# Fitting a nanobody to the helices of ribosomal protein bS20

A lone phenylalanine sits on one helix of small ribosomal subunit protein bS20 from a Magnetococcales bacterium, with a methionine one turn away and charged residues nearby. This protein is our target, and the binder is a 122-residue nanobody. Every structure and binding change here is a computational prediction, not an experimental observation.

Target sequence: MATHQQAKKRIRQTARITERNRAARSTMRSSIKALETAIEAGDKDKIGQTFTTAMANLHKAASKGLIKKETASRKISRLSARVKGLSA

Starting nanobody: QVQLVESGGGLVQPGGSLRLSCAASGFTLSFMIIGWYRQAPGKQRELVARFYGGVYANYADSVKGRFTISGDNAKNTVYLQMNSLKPEDTAVYYCNARPTGYTGDDDGEDYWGQGTQVTVSS

A model of the two together, with the target as the first chain:
Amino acid sequence: MATHQQAKKRIRQTARITERNRAARSTMRSSIKALETAIEAGDKDKIGQTFTTAMANLHKAASKGLIKKETASRKISRLSARVKGLSA
Amino acid sequence: QVQLVESGGGLVQPGGSLRLSCAASGFTLSFMIIGWYRQAPGKQRELVARFYGGVYANYADSVKGRFTISGDNAKNTVYLQMNSLKPEDTAVYYCNARPTGYTGDDDGEDYWGQGTQVTVSS
């Protein structure tokens, strides 16, 4: 049974982790949307920048357990194939 | 310690070919934006080619069709294959790596190599 002081410490720690995880998911989803927008606009520099960011964020999210590894792998593969076809 | 080391420069005749290498130590290149830049005497450094996430390549108009960027993740190395070289390609070529992307989550400074000289004599 945790003491009162140990329980307070856990509450503060859980709140920090929950907020960090929420921010990381939001960052991941935003980076994928930014890539999709850049592809639609045909902006070659933005495509490259947003692609690299989206890949990094998908890998980070999978390593933190925010998404399943298989889900991250499918997204990475699909986005990579799409972007590779756009190389000039 | 983080380092980028360029190699493969030299003296070639017009129409010749060279392959430049950019080897990384201290970090992994596969999730970075890699750039090749060049600077001729008395001129500003200019972007030649960029390689995103080991998949997507973008080239300056002046080198498109002649230069090809590629990577070998096992060797932590990025290559610039330069064909049909012209005297105008004479410059010091630099490799650049940006370890962070769009998010700003890790906006560390760019990493630069020391440069490798390419001379195309007419």

Numbering runs sequentially along each chain rather than by an antibody scheme. Each mutant is built on the best nanobody so far, the working design, and compared with it.

## CDR2 and the target's Asp45 and Phe51

Asn58→Gly likely disfavors complex formation, and by a wide predicted margin. The binder's Asn58 hydrogen-bonds to the target's Asp45, and with glycine there the model cannot place the nanobody reliably. Losing the side chain, loosening the backbone or both may be responsible.

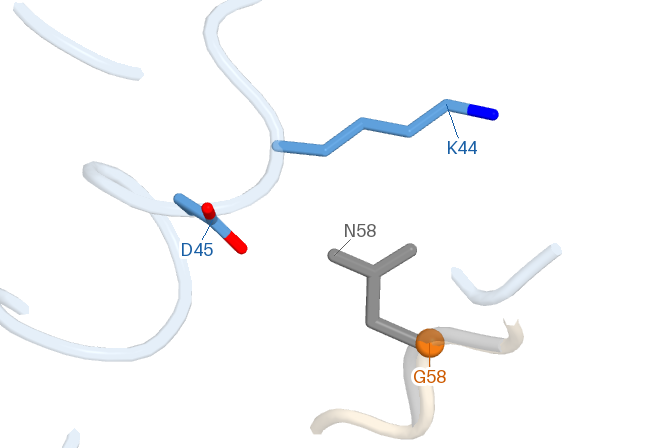
Asn58→Gly overlaid on the earlier pose, with the old side chain in gray, the new residue in orange and the target's Lys44 and Asp45 in blue. The close-ups each come from a single predicted structure, whose polar contacts are dashed; only those that persist from model to model count as bonds in the text.

Honestly, the Val55→Leu/Tyr59→Gly mutant looks like a big step backward in the model. Val55 rests against the target's Phe51 and Lys84, and Tyr59 against its Ala88, but the mutant has no convincing docked arrangement. Leucine may crowd a snug spot while glycine removes a ring, though their effects cannot be separated.

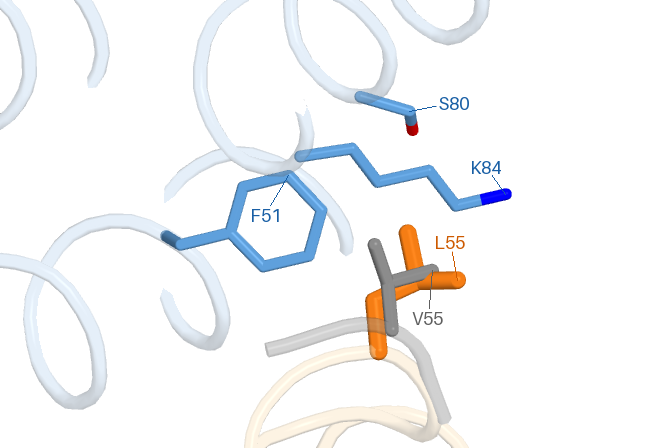
Val55→Leu beside the target's Phe51, Ser80 and Lys84.

Scoring Arg50→Leu suggests much poorer predicted binding. Arg50 forms a salt bridge with the target's Asp45, which leucine cannot do. Losing that charge pairing may be why the mutant's placement is uncertain.

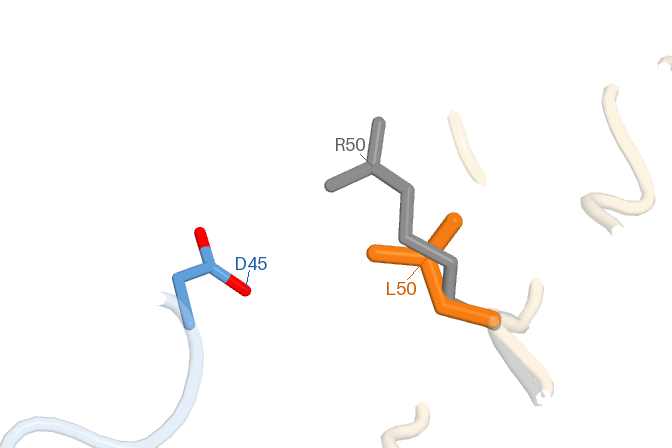
Arg50→Leu overlaid on the earlier pose, with the target's Asp45.

## The base of CDR3

So here's the deal with Pro99→Arg: it is predicted to bind better, and it enters the working design. Neither residue holds a consistent contact with the target, but the binder's Tyr102 gains a backbone hydrogen bond to the target's Asn57. Removing proline's constraint may let the loop settle differently.

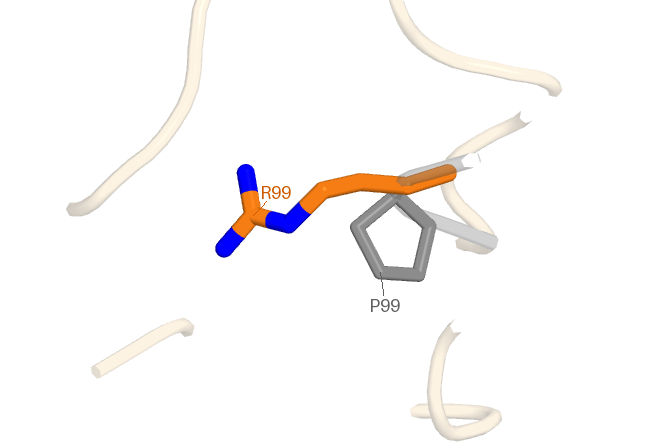
Pro99→Arg, with no target residue close enough to draw.

## Along CDR2

In the Gly54→Met/Asn58→Leu mutant, the modelled interaction is strengthened, and both mutations carry forward. Position 54 has no steady partner before or after. Leu58 still leans on the target's Lys44 but gives up the hydrogen bond to Asp45. Elsewhere, Phe31 reaches the target's Met55 and Tyr52 bonds to its Asp45. Ala57 loses a backbone bond to the target's Ser87, and Lys64 no longer sits near its like-charged Lys44.

Neither mutation can take sole credit, but Asn58's hydrogen bond appears dispensable here.

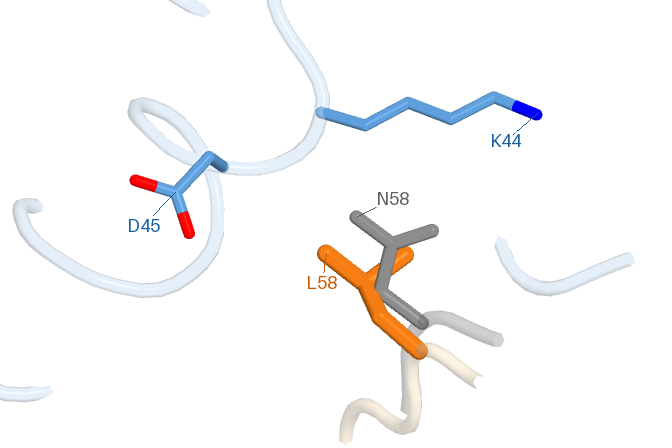
Asn58→Leu beside the target's Lys44 and Asp45.

If I had to sum up the prediction for Val55→Pro/Ala57→Ser in a word, it'd be worse, and by a lot. Val55 nestles among the target's Phe51, Ser80 and Lys84, while Ala57 grazes its Ser87. No trustworthy complex emerges for the mutant. Proline could distort the CDR2 turn, although serine may contribute too.

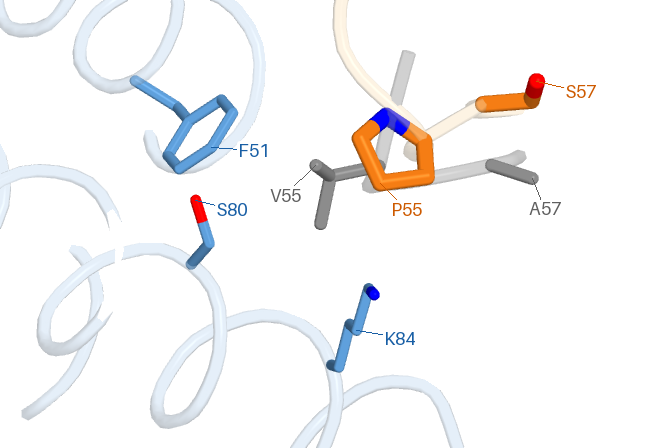
Val55→Pro/Ala57→Ser with the target's Phe51, Ser80 and Lys84.

Tyr52→Leu is predicted to strongly disfavor complex formation. Tyr52 lies over the target's Gly48 and Gln49 and hydrogen-bonds to its Asp45, whereas the leucine mutant finds no dependable pose. Glycine leaves a flat patch on a helix, which probably suits a ring better than a branched side chain.

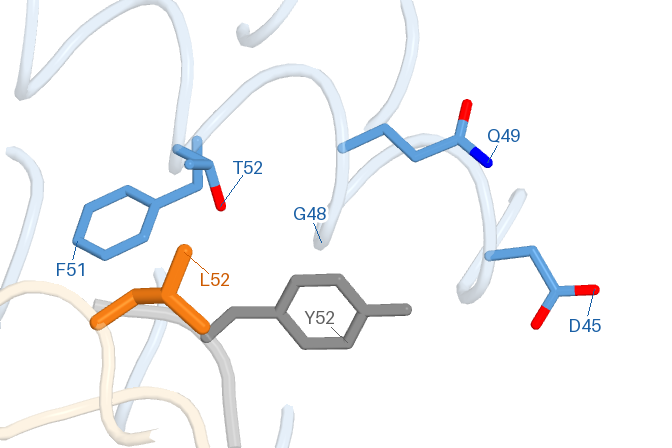
Tyr52→Leu with the target's Asp45, Gly48, Gln49, Phe51 and Thr52.

## CDR1 and the middle of CDR3

Honestly, the Phe31→Met mutant looks like a wash in the model. Methionine keeps the ring's contacts with the target's Met55 and His59 but lets go of its Ala56. The binder's Ala57 and Tyr59 pick up contacts at the target's C-terminus, for no net gain, so Phe31 stays.

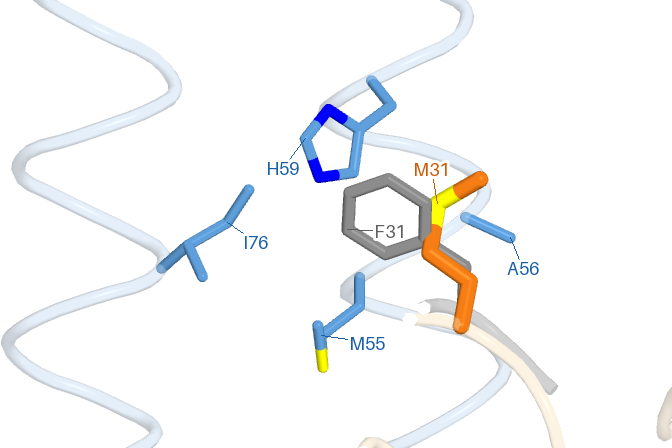
Phe31→Met with the target's Met55, Ala56, His59 and Ile76.

Scoring Tyr102→Leu suggests essentially unchanged predicted binding. Tyrosine touches the target's Ala24 and Lys60, while leucine meets its Thr27 instead. Such an easy change of partners hints that this stretch of CDR3 is loosely anchored.

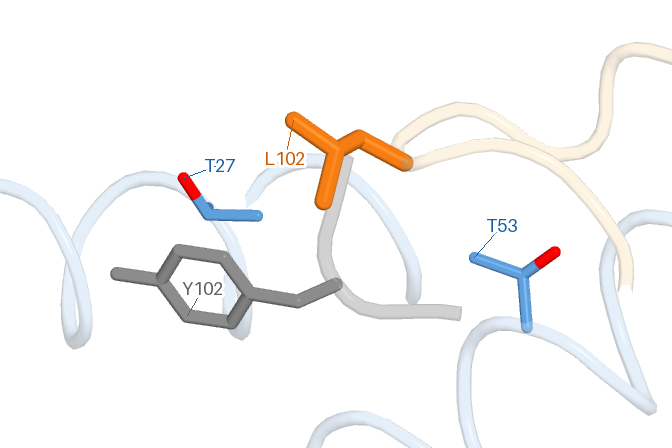
Tyr102→Leu near the target's Thr27 and Thr53, with the old binder overlaid on the new pose.

Here's the deal with Gly104→Ser: it is expected to bind about the same, so the working design stands. Neither residue steadily engages the target. Tyr52's hydrogen bond to the target's Asp45 disappears at no evident cost, suggesting that its ring matters more than its hydroxyl.

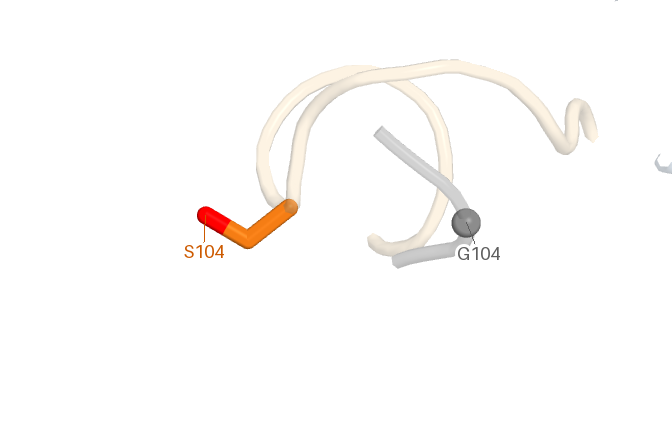
Gly104→Ser, with the old binder overlaid on the new pose and no target residue close enough to draw.

## Around the target's Thr52 and Met55

In the Gly53→Leu mutant, the computed interaction is strengthened, and leucine joins the working design. Glycine only skims the target's Phe51, Thr52 and Met55, whereas leucine presses against Phe51 and Met55, plausibly burying their greasy surfaces.

The pose also shifts. Phe31 leaves the target's Met55, Ala56 and His59, while Ala57 gains backbone hydrogen bonds to its Ser87 and Ala88, and Tyr59 settles onto that same alanine.

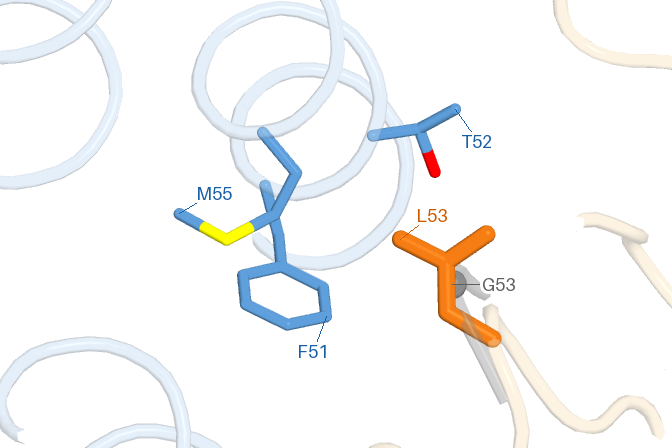
Gly53→Leu with the target's Phe51, Thr52 and Met55.

In a word, the prediction for Tyr102→Trp is neutral. In the shifted pose, Tyr102 lies against the target's Met55 and His59. The larger ring also reaches its Ala56, but the binder's Tyr56 loses touch with the target's Lys44.

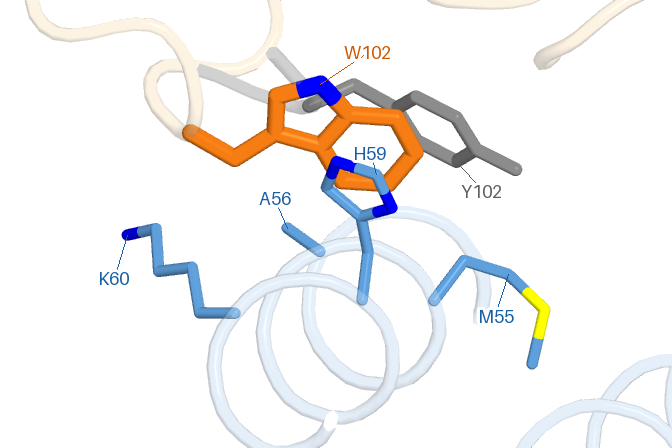
Tyr102→Trp with the target's Met55, Ala56, His59 and Lys60.

Thr100→Gln likely leaves complex formation unaffected, according to the model. The longer side chain keeps the target's Thr52 and extends to its Gln49. Leu53 also meets that threonine, but Tyr102 slips off the target's Met55 and His59, perhaps offsetting the gains.

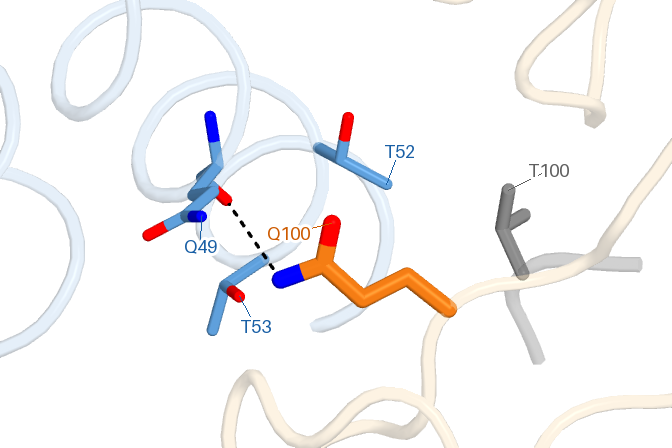
Thr100→Gln with the target's Gln49, Thr52 and Thr53.

Honestly, Tyr102→Phe looks like a computed tie. As with tryptophan, the ring keeps the target's Met55 and His59 and adds its Ala56. Leu53 gains the target's Thr52 and Tyr56 loses its Lys44. The hydroxyl at position 102 seems unnecessary.

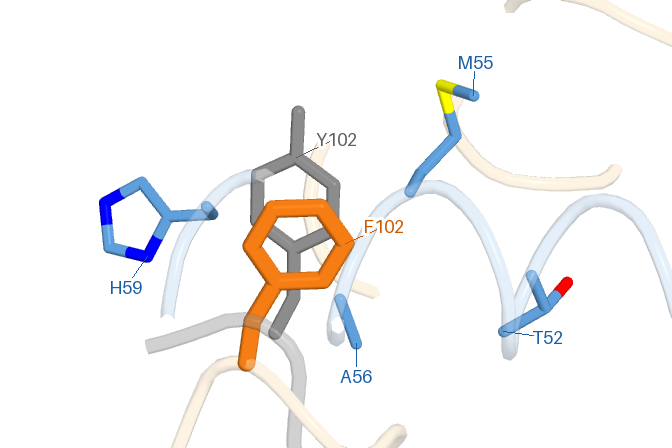
Tyr102→Phe with the target's Thr52, Met55, Ala56 and His59.

Scoring Tyr102→His suggests little change in predicted binding. The smaller, more polar ring abandons the target's Met55 and His59 and merely brushes its Lys60. Again, Leu53 picks up the target's Thr52 while Tyr56 releases its Lys44.

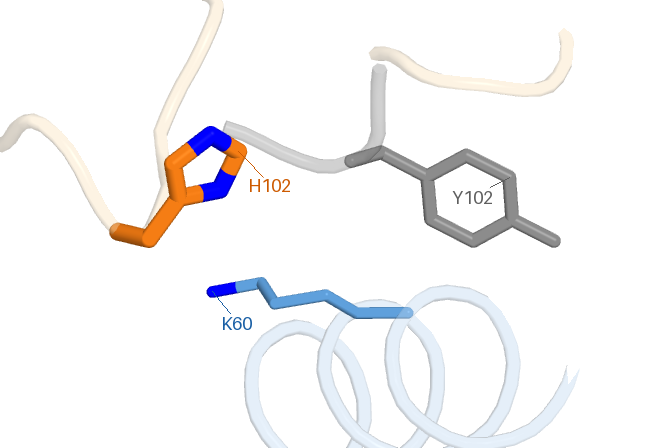
Tyr102→His near the target's Lys60, with the old binder overlaid on the new pose.

## The target's C-terminus and the interface rim

So here's the deal with Ile33→Thr/Ala57→Leu: it is predicted to bind worse. Position 33 just grazes the target's Thr52 either way. Leu57 keeps the backbone bond to the target's Ser87 and leans on that residue, but loses the backbone pairing with its Ala88. Tyr59 and Tyr102 lose their packing too, although Tyr52 and Leu53 gain the target's Thr52.

A disturbed fit at the C-terminus is a plausible cause, but neither mutation is tested alone.

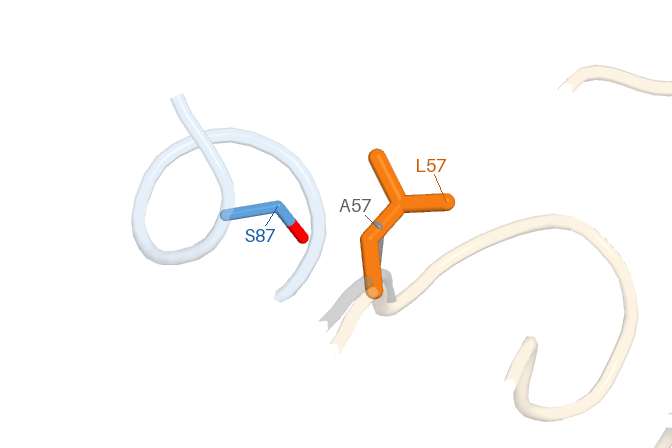
Ala57→Leu beside the target's Ser87.

In the Tyr102→Gln mutant, the predicted interaction is preserved. Glutamine drops the target's Met55 and His59 and finds no lasting partner, while Leu53 gains the target's Thr52. The ring's packing apparently adds little.

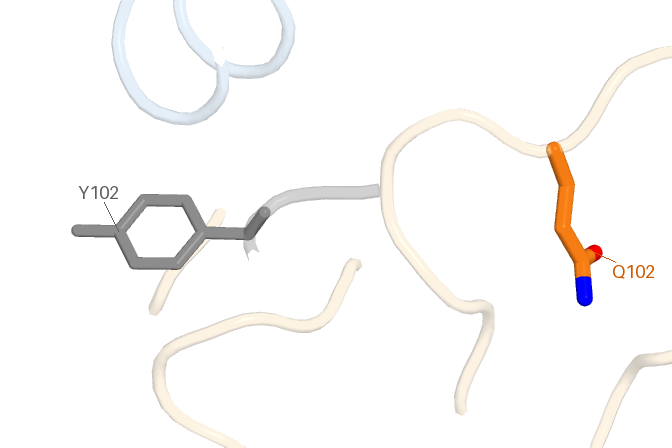
Tyr102→Gln, with the old binder overlaid on the new pose and no target residue close enough to draw.

If I had to sum up the prediction for Tyr59→Trp in a word, it'd be neutral. Tryptophan covers the target's Ser87 as well as the Ala88 that tyrosine touches. Leu53 gains the target's Thr52 and Tyr102 leaves its Met55 and His59, so the extra bulk brings only a reshuffle and is not kept.

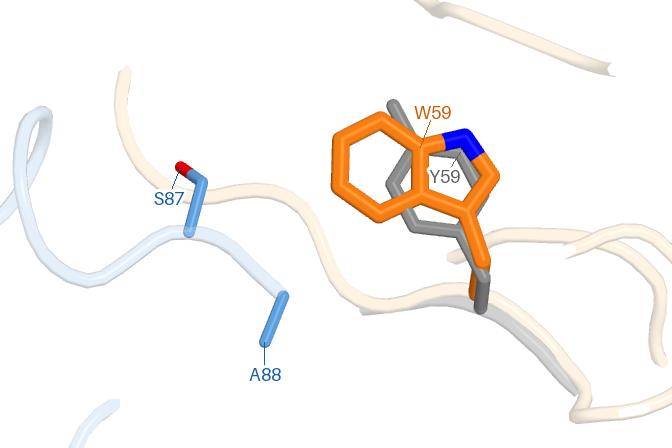
Tyr59→Trp with the target's Ser87 and Ala88.

## The whole interface

The best design carries Gly53→Leu/Gly54→Met/Asn58→Leu/Pro99→Arg. It is predicted to bind far better than the start, with a confidently modelled interface.

Final nanobody: QVQLVESGGGLVQPGGSLRLSCAASGFTLSFMIIGWYRQAPGKQRELVARFYLMVYALYADSVKGRFTISGDNAKNTVYLQMNSLKPEDTAVYYCNARRTGYTGDDDGEDYWGQGTQVTVSS

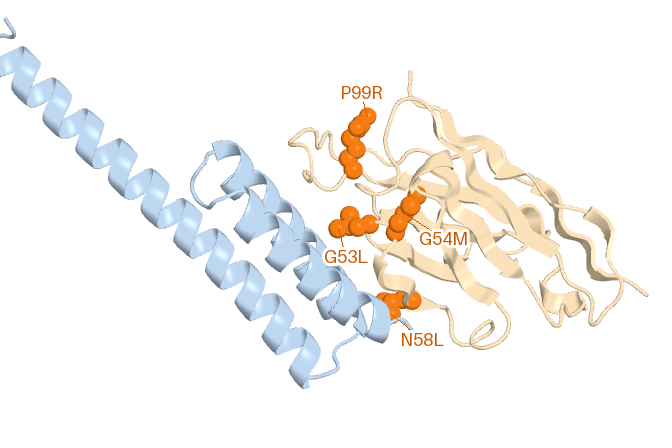
The final complex, with the target in pale blue, the binder in pale orange and the side chains that differ from the start as orange spheres.

The predictions favor an interface carried by CDR2. That means a nonpolar Leu53 against the target's Phe51 and Met55, a compact Val55 beside its Phe51, Ser80 and Lys84, and an aromatic Tyr52 over its Gly48. The binder's Tyr56, never mutated, spreads across the target's Ile47, Gly48, Val83, Leu86 and Ser87 and hydrogen-bonds to the backbone of its Lys44. A small Ala57 appears to suit backbone pairing with the target's C-terminus, with either tyrosine or tryptophan at binder position 59.

They also favor Leu58 together with Met54, and arginine over proline at 99. Position 102 accepts varied side chains without improving. Keep Arg50 rather than leucine, even though its salt bridge is absent from the final model. Avoid glycine at 58 and leucine at 52, and be wary of replacing Val55, stripping the ring from 59 or enlarging Ala57, each of which is part of a double mutant predicted to bind worse.